# Editing an antibody against UPF0435 protein STAPHY8AQ_30020

The target was UPF0435 protein STAPHY8AQ_30020: MATTNEEMITEIRQKLNIVNKALIDPDKFKDADQNEIKEIHQFVTSKDSFSPSEVTAIADALGELRQ

The starting antibody Fv, with its heavy chain (HC) and light chain (LC) each numbered sequentially: VH: EVQLVQSGAEVKKPGSSVKVSCKASGGTFRSLLISWVRQAPGQGLEWMGAITVISGTPNYAQKFQGRVTITADESTSTAYMELSSLRSEDTAVYYCARIDRDESPEFYWGQGTLVTVSS VL: NFMLTQPHSVSESPGKTVTISCTRSSGRIGKHGLQWYQQRPGSAPTTVIYEGTKRSSGVPDRFSGSIDSSSNSASLTISGLKTEDEADYYCQSYNLFTGIMIFGGGTKLTVL

In silico complex, binder last:
């Protein structure tokens, strides 16, 4: 079970199978809002696949959270 | 057909509470997010908070934290918003709006409920 | 944490075209979660555009939405203006995960 921001972001990145790791760097989220990261993490880990709209929503939310 | 029907207008005294209902039909209630938005006379739209029905977990705007309670009842397909410690500046039309997180990503709005706070 | 800025009012003659802007103050504007509402006096808001560019069911095709990343803004364009288009128009950003809504200040459209 992931408990830190970095661990949750690492699992999100793995689940989305992101080739460019610079787009989702766990180190950029150390001080980000943990509750929002937890909501994104629960959404991503509860599903097997994502629509293009859902992928865009995840990327936008992470982009707003990272430092 | 998607519908949101809200409870009727209310007149309240300062210091009291109001509880507005929002009954949803024409879809799967459990997959909804229900949002509450108010509009003071001549003013714009102000977000108050939301609830995801399946989780039962509300999220509140900071301005209303401590005064607002948002709940949902699956057995009646009805969401509620209760605002306590009413003041005259809480006079507004209160709307519920909903989006189905599993389907179309567009909001549908209830008809609004006028709450007037006066001594 | 950001703001959405709209012009306070716009006006144009029947049959003409008007564009209402919605500029995001920080962070990138995108079509995900971006909606436009029409509100006639005394009525509840209704969705006209969702996901930045898609028309809600029953909305005439003379209503269209667009995103301009270079100006970090969304636009609602209404062509062939009719007097019944006279209303307040709000843009809104919606976060799917937190449920947070951020509204623009609204634009009063006058058709004369």
């Amino acid at each position: 079970m992931a408990t830190t921001n970095e661990e949750m972001i690492t699992e999100i990145r793995q689940k989305l199978n992101i080739v460019n790791k610079a787009l989702i760097d766990p180190d950029k989220f150390k001080d980000a809002d943990q509750n929002e990261i937890k909501e994104i993490h629960q959404f991503v880990t509860s599903k097997d696949s994502f629509s293009p709209s859902e992928v865009t929503a995840i990327a936008d939310a992470l982009g707003e959270l990272r430092q | 057909e998607v519908q949101l029907v809200q409870s009727g207008a209310e007149v309240k005294k300062p210091g009291s509470s109001v509880k507005v209902s929002c009954k949803a039909s024409g879809g799967t209630f459990r997959s909804l997010l229900i949002s509450w938005v108010r509009q003071a006379p001549g003013q714009g739209l102000e977000w108050m908070g939301a609830i995801t029905v399946i989780s039962g977990t509300p999220n509140y705007a900071q301005k209303f934290q401590g005064r607002v309670t948002i709940t949902a009842d699956e057995s009646t397909s009805t969401a509620y918003m209760e605002l306590s410690s009413l003041r005259s500046e809480d006079t507004a039309v209160y709307y519920c709006a909903r989006i189905d997180r599993d389907e179309s990503p567009e909001f549908y709005w209830g008809q609004g409920t006028l709450v007037t706070v006066s001594s | 944490n950001f703001m959405l800025t709209q012009p306070h009012s716009v006006s144009e003659s029947p049959g003409k075209t008007v564009t209402i802007s919605c500029t995001r103050s920080s962070g990138r504007i995108g079509k995900h979660g971006l909606q436009w509402y029409q509100q006639r006096p005394g009525s509840a808001p209704t969705t006209v555009i969702y996901e930045g560019t898609k028309r809600s069911s029953g909305v005439p095709d003379r209503f269209s939405g667009s995103i301009d990343s270079s100006s970090n803004s969304a636009s609602l364009t209404i062509s062939g203006l009719k007097t019944e288009d006279e209303a307040d128009y709000y843009c809104q950003s919606y976060n799917l995960f937190t449920g947070i809504m951020i509204f623009g200040g609204g634009t009063k459209l006058t058709v004369l």

All structures and changes in binding were computed predictions, not laboratory measurements.

Step 1. LC I29V and LC K31H ranked higher than the start, and the variant became the incumbent. Neither position, both in the CDR-L1 loop, held a steady contact with the target before or after, so the contacts did not explain the gain.

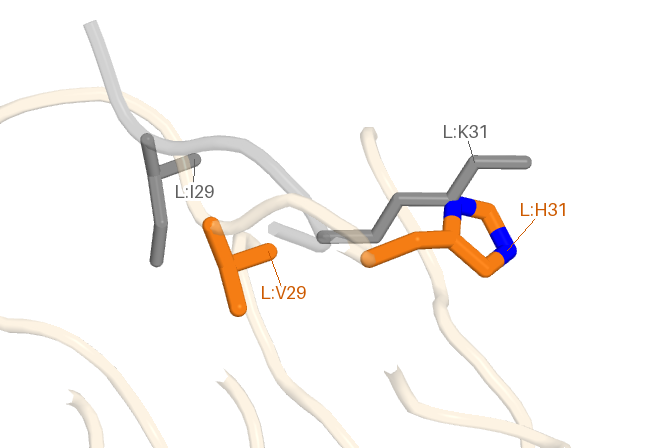
LC I29V and LC K31H, with old side chains gray and new ones orange; target residues, blue in close-ups, were too distant to draw. These views use one predicted model apiece and draw its polar contacts as dashes; the text goes by what most predictions agree on, which may be fewer bonds.

Step 2. HC S55L in CDR-H2 and LC T98K in CDR-L3 lowered predicted affinity and were dropped. HC Ser55 had hydrogen-bonded to target Glu39, and LC Thr98 had rested against target Glu36. The variant could not be placed reliably on the target. Leucine lacks serine's hydroxyl, which may have cost more than a lysine near acidic residues could repay.

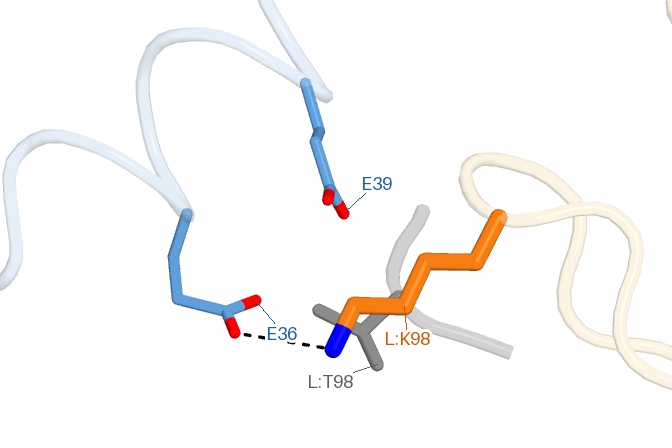
LC T98K with target Glu36 and Glu39.

Step 3. HC S55A, paired with HC D102S in CDR-H3, ranked lower, and the incumbent stayed. Alanine gave up the hydrogen bond to target Glu39, while HC position 102 traded a glancing contact with target Lys47 for one with Ser51. The antibody shifted, also losing hydrogen bonds to target Ser53 and Glu36. These polar losses probably contributed.

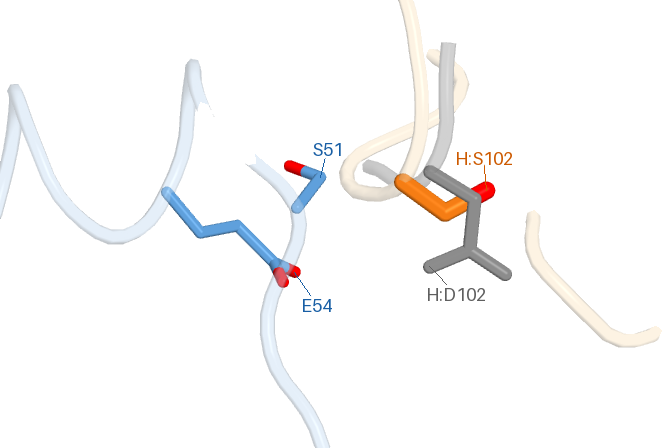
HC D102S with target Ser51 and Glu54, the old binder overlaid on the new pose.

Step 4. With HC T52V in CDR-H2 and LC F97M in CDR-L3, predicted affinity was far lower, and neither edit was kept. HC Thr52 had hydrogen-bonded to target Glu39, which a valine side chain cannot do. LC Phe97 had lain against a largely hydrophobic target patch of Glu39, Ile40, Phe43, Ala57, Ile58 and Ala61. No dependable pose emerged, but flexible methionine may have covered that patch less well than a flat ring.

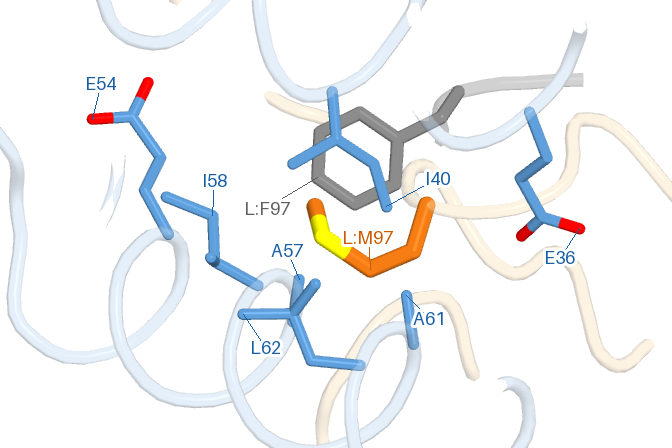
LC F97M overlaid on the earlier pose, with target Glu36, Ile40, Glu54, Ala57, Ile58, Ala61 and Leu62.

Step 5. LC G30Y in CDR-L1 and LC T53S in CDR-L2 ranked far higher and were carried forward. Where glycine had made no steady contact, LC Tyr30 packed against target Asp60 and Glu64 and hydrogen-bonded to Glu64. Tyrosine suits such an acidic stretch of helix, offering a ring for packing and a hydroxyl for a carboxylate. LC position 53 stayed out of contact, making tyrosine the likelier cause, though it was not tested alone.

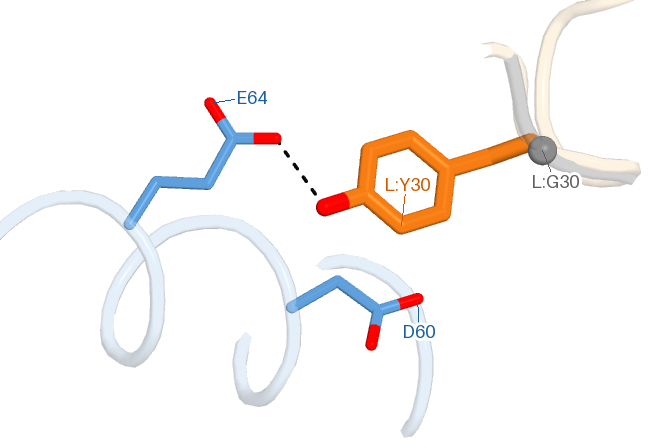
LC G30Y with target Asp60 and Glu64, the old binder overlaid on the new pose.

Step 6. LC Y30N and LC H32F, both in CDR-L1, gave much lower predicted affinity and were discarded. LC His32 had touched target Thr56 and Ala57 and hydrogen-bonded to Asp60. Phenylalanine's ring cannot form that bond, and asparagine lacks the reach that took LC Tyr30 to target Glu64. Either could have mattered, as the variant's pose was too uncertain to read.

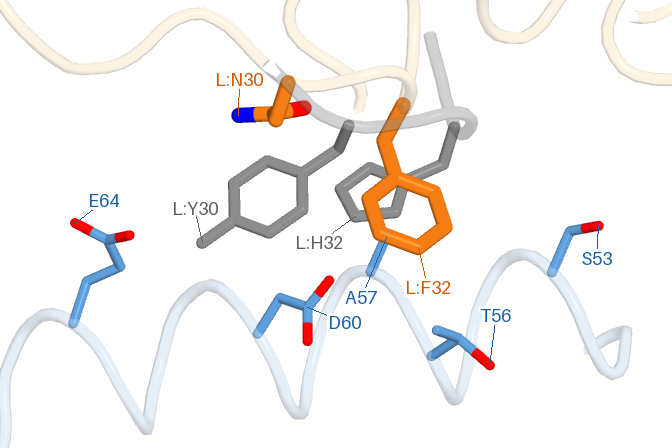
LC H32F and LC Y30N with target Ser53, Thr56, Ala57, Asp60 and Glu64.

Step 7. HC D102Q and the CDR-L3 edit LC L96F ranked far lower, leaving the incumbent in place. HC Gln102 exchanged a salt bridge with target Lys47 for hydrogen bonds to Ser51 and Glu54. LC Phe96 kept leucine's contacts with target Phe43 and Ala57 and added Glu54. However, the pose moved, breaking hydrogen bonds from HC Arg101 to target Ser46 and Lys47 and from LC Tyr30 to target Glu64. The new contacts apparently did not compensate.

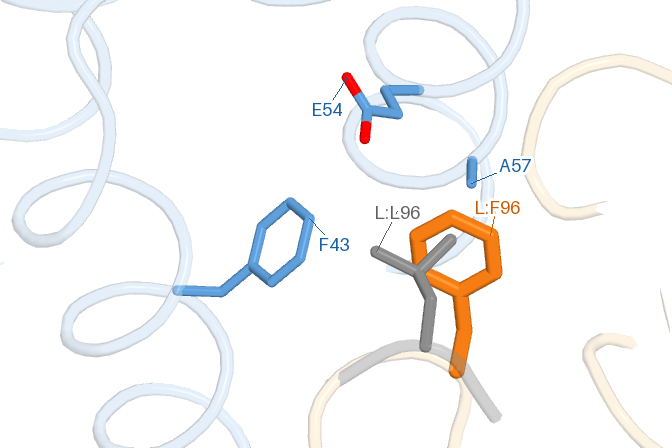
LC L96F with target Phe43, Glu54 and Ala57.

Step 8. For LC Y30L with LC H32F, predicted affinity was far lower, and the pair was set aside. LC Leu30 touched target Glu64 and Leu65 but had no hydroxyl to offer. LC Phe32 lay against target Ala57 and Ala61, with a backbone hydrogen bond to Glu64 in place of histidine's bond to Asp60. HC Asp102 also lost its salt bridge. Purely hydrophobic side chains seemed a poor match for this acidic surface.

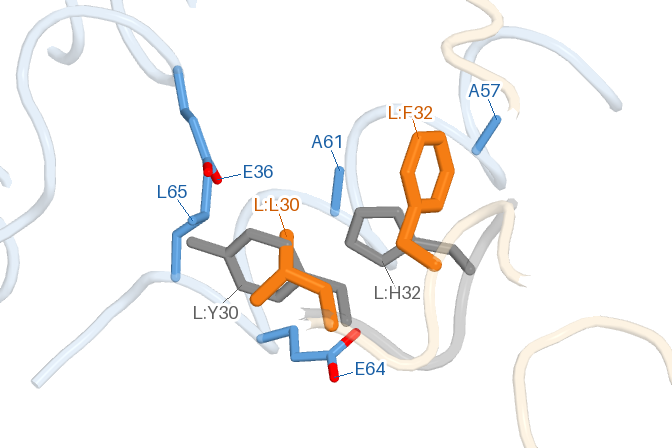
LC H32F and LC Y30L with target Glu36, Ala57, Ala61, Glu64 and Leu65, the old binder overlaid on the new pose.

Step 9. HC P105F in CDR-H3 and LC L96I raised predicted affinity, producing a new incumbent. Proline had made no steady contact, whereas HC Phe105 settled against target Ser53 and Ala57, whose small side chains leave room for a ring. LC Ile96 retained target Phe43 and Ala57 and added Glu54. As the pose shifted, HC Arg101 left target Phe43, Ser46 and Lys47 for a salt bridge with Glu54, and LC Arg24 formed one with target Glu36. Either edit, or both, could have driven the gain.

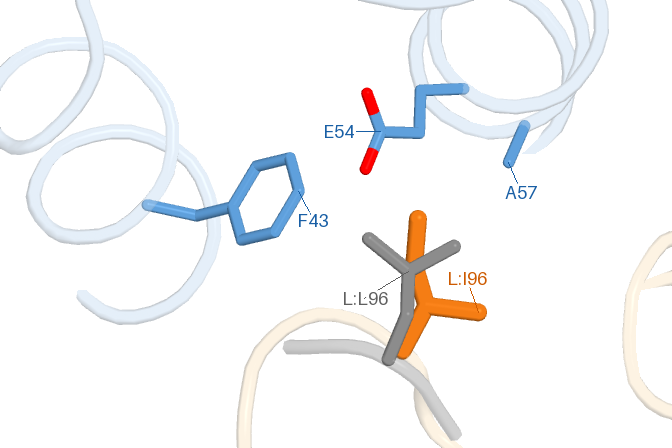
LC L96I with target Phe43, Glu54 and Ala57.

Step 10. LC Y30S and the CDR-L3 edit LC N95F ranked far lower and were not kept. In the incumbent's shifted pose, LC Tyr30 hydrogen-bonded to target Glu36 and packed against Ala61 and Glu64, while LC Asn95 hydrogen-bonded to target Glu39. The variant had no trustworthy placement. Serine was plausibly too short to stand in for tyrosine, and phenylalanine lacked asparagine's hydrogen-bonding amide.

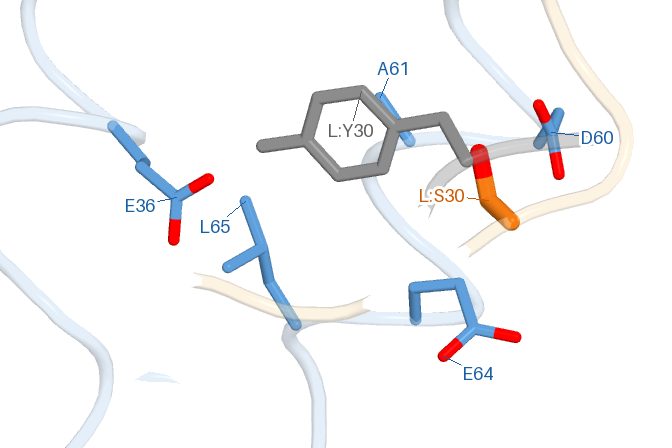
LC Y30S overlaid on the earlier pose, with target Glu36, Asp60, Ala61, Glu64 and Leu65.

Step 11. LC R28Y in CDR-L1 and LC F97L sent predicted affinity sharply lower, so the incumbent held. LC Arg28 had made a salt bridge with target Glu64, a backbone hydrogen bond to Glu36 and a contact with Leu65. Tyrosine removed the charge, and leucine removed the ring that had covered the target's hydrophobic patch. Both were plausible costs, but no reliable pose was available to check.

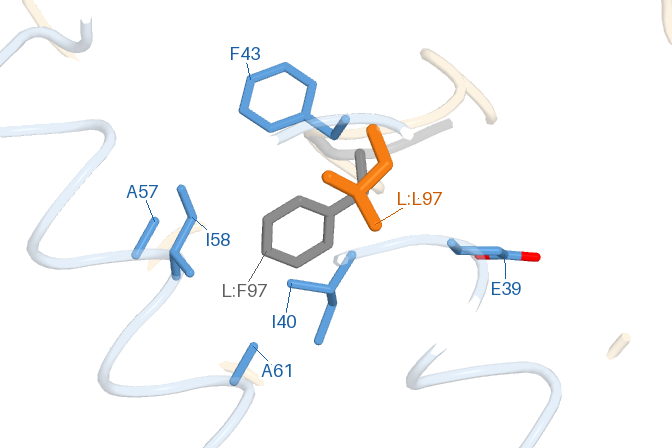
LC F97L with target Glu39, Ile40, Phe43, Ala57, Ile58 and Ala61.

Step 12. The combination of LC Y30H and LC H32W ranked lower and was dropped. LC His30 hydrogen-bonded to target Glu64 but lost tyrosine's packing and its bond to Glu36. LC Trp32 touched target Ala57 and Asp60 without histidine's hydrogen bonds. LC Arg24 and LC Arg28 also let go of target Glu36. Keeping both positions aromatic was apparently not enough.

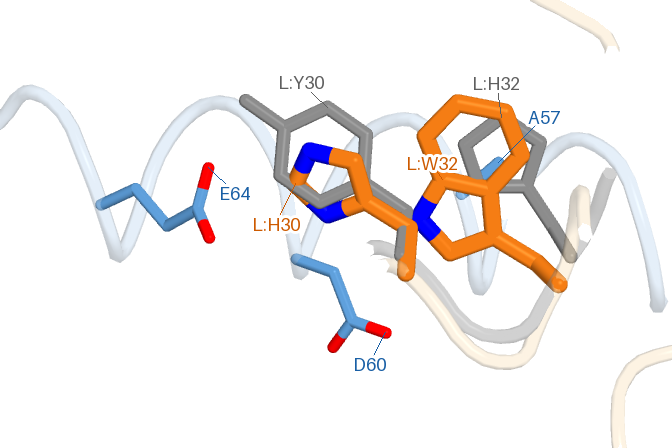
LC Y30H and LC H32W with target Ala57, Asp60 and Glu64, the old binder overlaid on the new pose.

Step 13. With HC R101K in CDR-H3 and the reversion LC H31K, predicted affinity was lower, and the incumbent remained. HC Lys101 kept a backbone hydrogen bond to target Ser51 but lost arginine's salt bridge with Glu54. LC His31, which by now packed against and hydrogen-bonded to target Asp60, gave way to a lysine salt bridge with that residue. This suggested that side-chain shape mattered as well as charge.

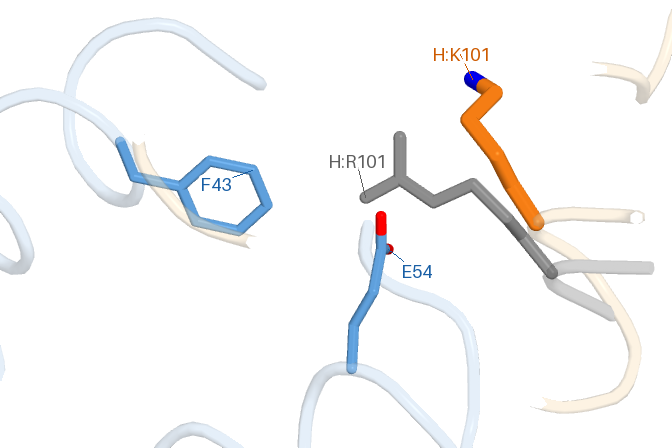
HC R101K with target Phe43 and Glu54.

Step 14. LC G27R and LC H32I, both in CDR-L1, ranked lower and were discarded. Glycine had only grazed target Glu36, whereas LC Arg27 formed salt bridges with target Glu36 and Glu39, although LC Arg24 lost its own. LC Ile32 still touched target Ala57 but made no hydrogen bonds to Asp60, and LC His31 lost its backbone bond there. The losses around target Asp60 may have outweighed the new charge pairs.

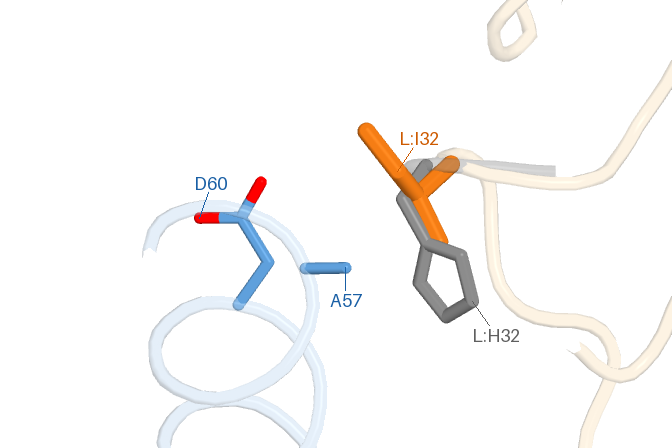
LC H32I with target Ala57 and Asp60.

Step 15. HC R101L and LC R28N gave far lower predicted affinity, and neither was adopted. The arginines' salt bridges with target Glu54 and Glu64 disappeared, and the antibody moved. HC Leu101 ended up at target Leu23 and Arg66, LC Asn28 merely brushed target Asp60, and LC Ile96 left target Phe43 and Ala57. One or both arginines had probably helped hold the pose.

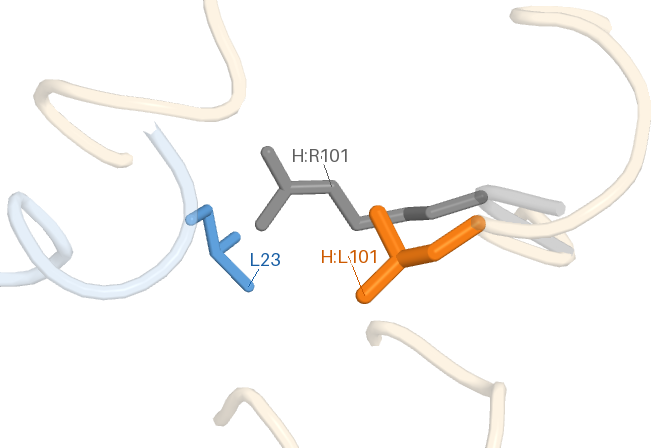
HC R101L with target Leu23, the old binder overlaid on the new pose.

The best design was the incumbent from step 9, carrying HC P105F and LC I29V, G30Y, K31H, T53S and L96I. It ranked far higher than the start, and its interface was predicted with confidence.

Its sequence was: VH: EVQLVQSGAEVKKPGSSVKVSCKASGGTFRSLLISWVRQAPGQGLEWMGAITVISGTPNYAQKFQGRVTITADESTSTAYMELSSLRSEDTAVYYCARIDRDESFEFYWGQGTLVTVSS VL: NFMLTQPHSVSESPGKTVTISCTRSSGRVYHHGLQWYQQRPGSAPTTVIYEGSKRSSGVPDRFSGSIDSSSNSASLTISGLKTEDEADYYCQSYNIFTGIMIFGGGTKLTVL

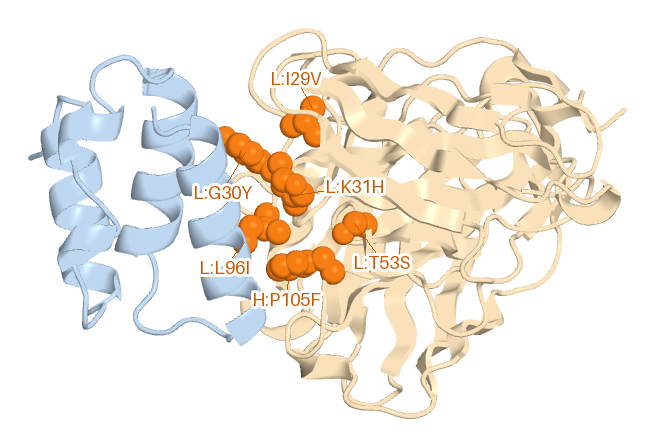
The final complex, with the target pale blue, the binder pale orange and side chains that differ from the start as orange spheres.

The predictions favored a binder that covered the hydrophobic patch on the target's helices and met the surrounding acids with hydrogen bond donors and arginines. On the patch, that meant an aromatic LC Phe97 against target Ile40, Phe43, Ile58 and Ala61, an aliphatic LC Ile96 beside it, and the ring of HC Phe105 over target Ser53 and Ala57. Around it, LC Tyr30 supplied both packing and a hydrogen bond, LC His31 and LC His32 bonded to target Asp60, and LC Asn95 bonded to target Glu39. HC Arg101, LC Arg24 and LC Arg28 paired with target Glu54, Glu36 and Glu64, respectively.

Because edits always came in pairs, each single-position lesson remained an inference. With that caution, the predictions argued against removing the ring at LC 97, shrinking LC Tyr30, putting hydrophobic side chains at LC 32, or replacing the arginines at HC 101 and LC 28, even when the variant gained other contacts in return.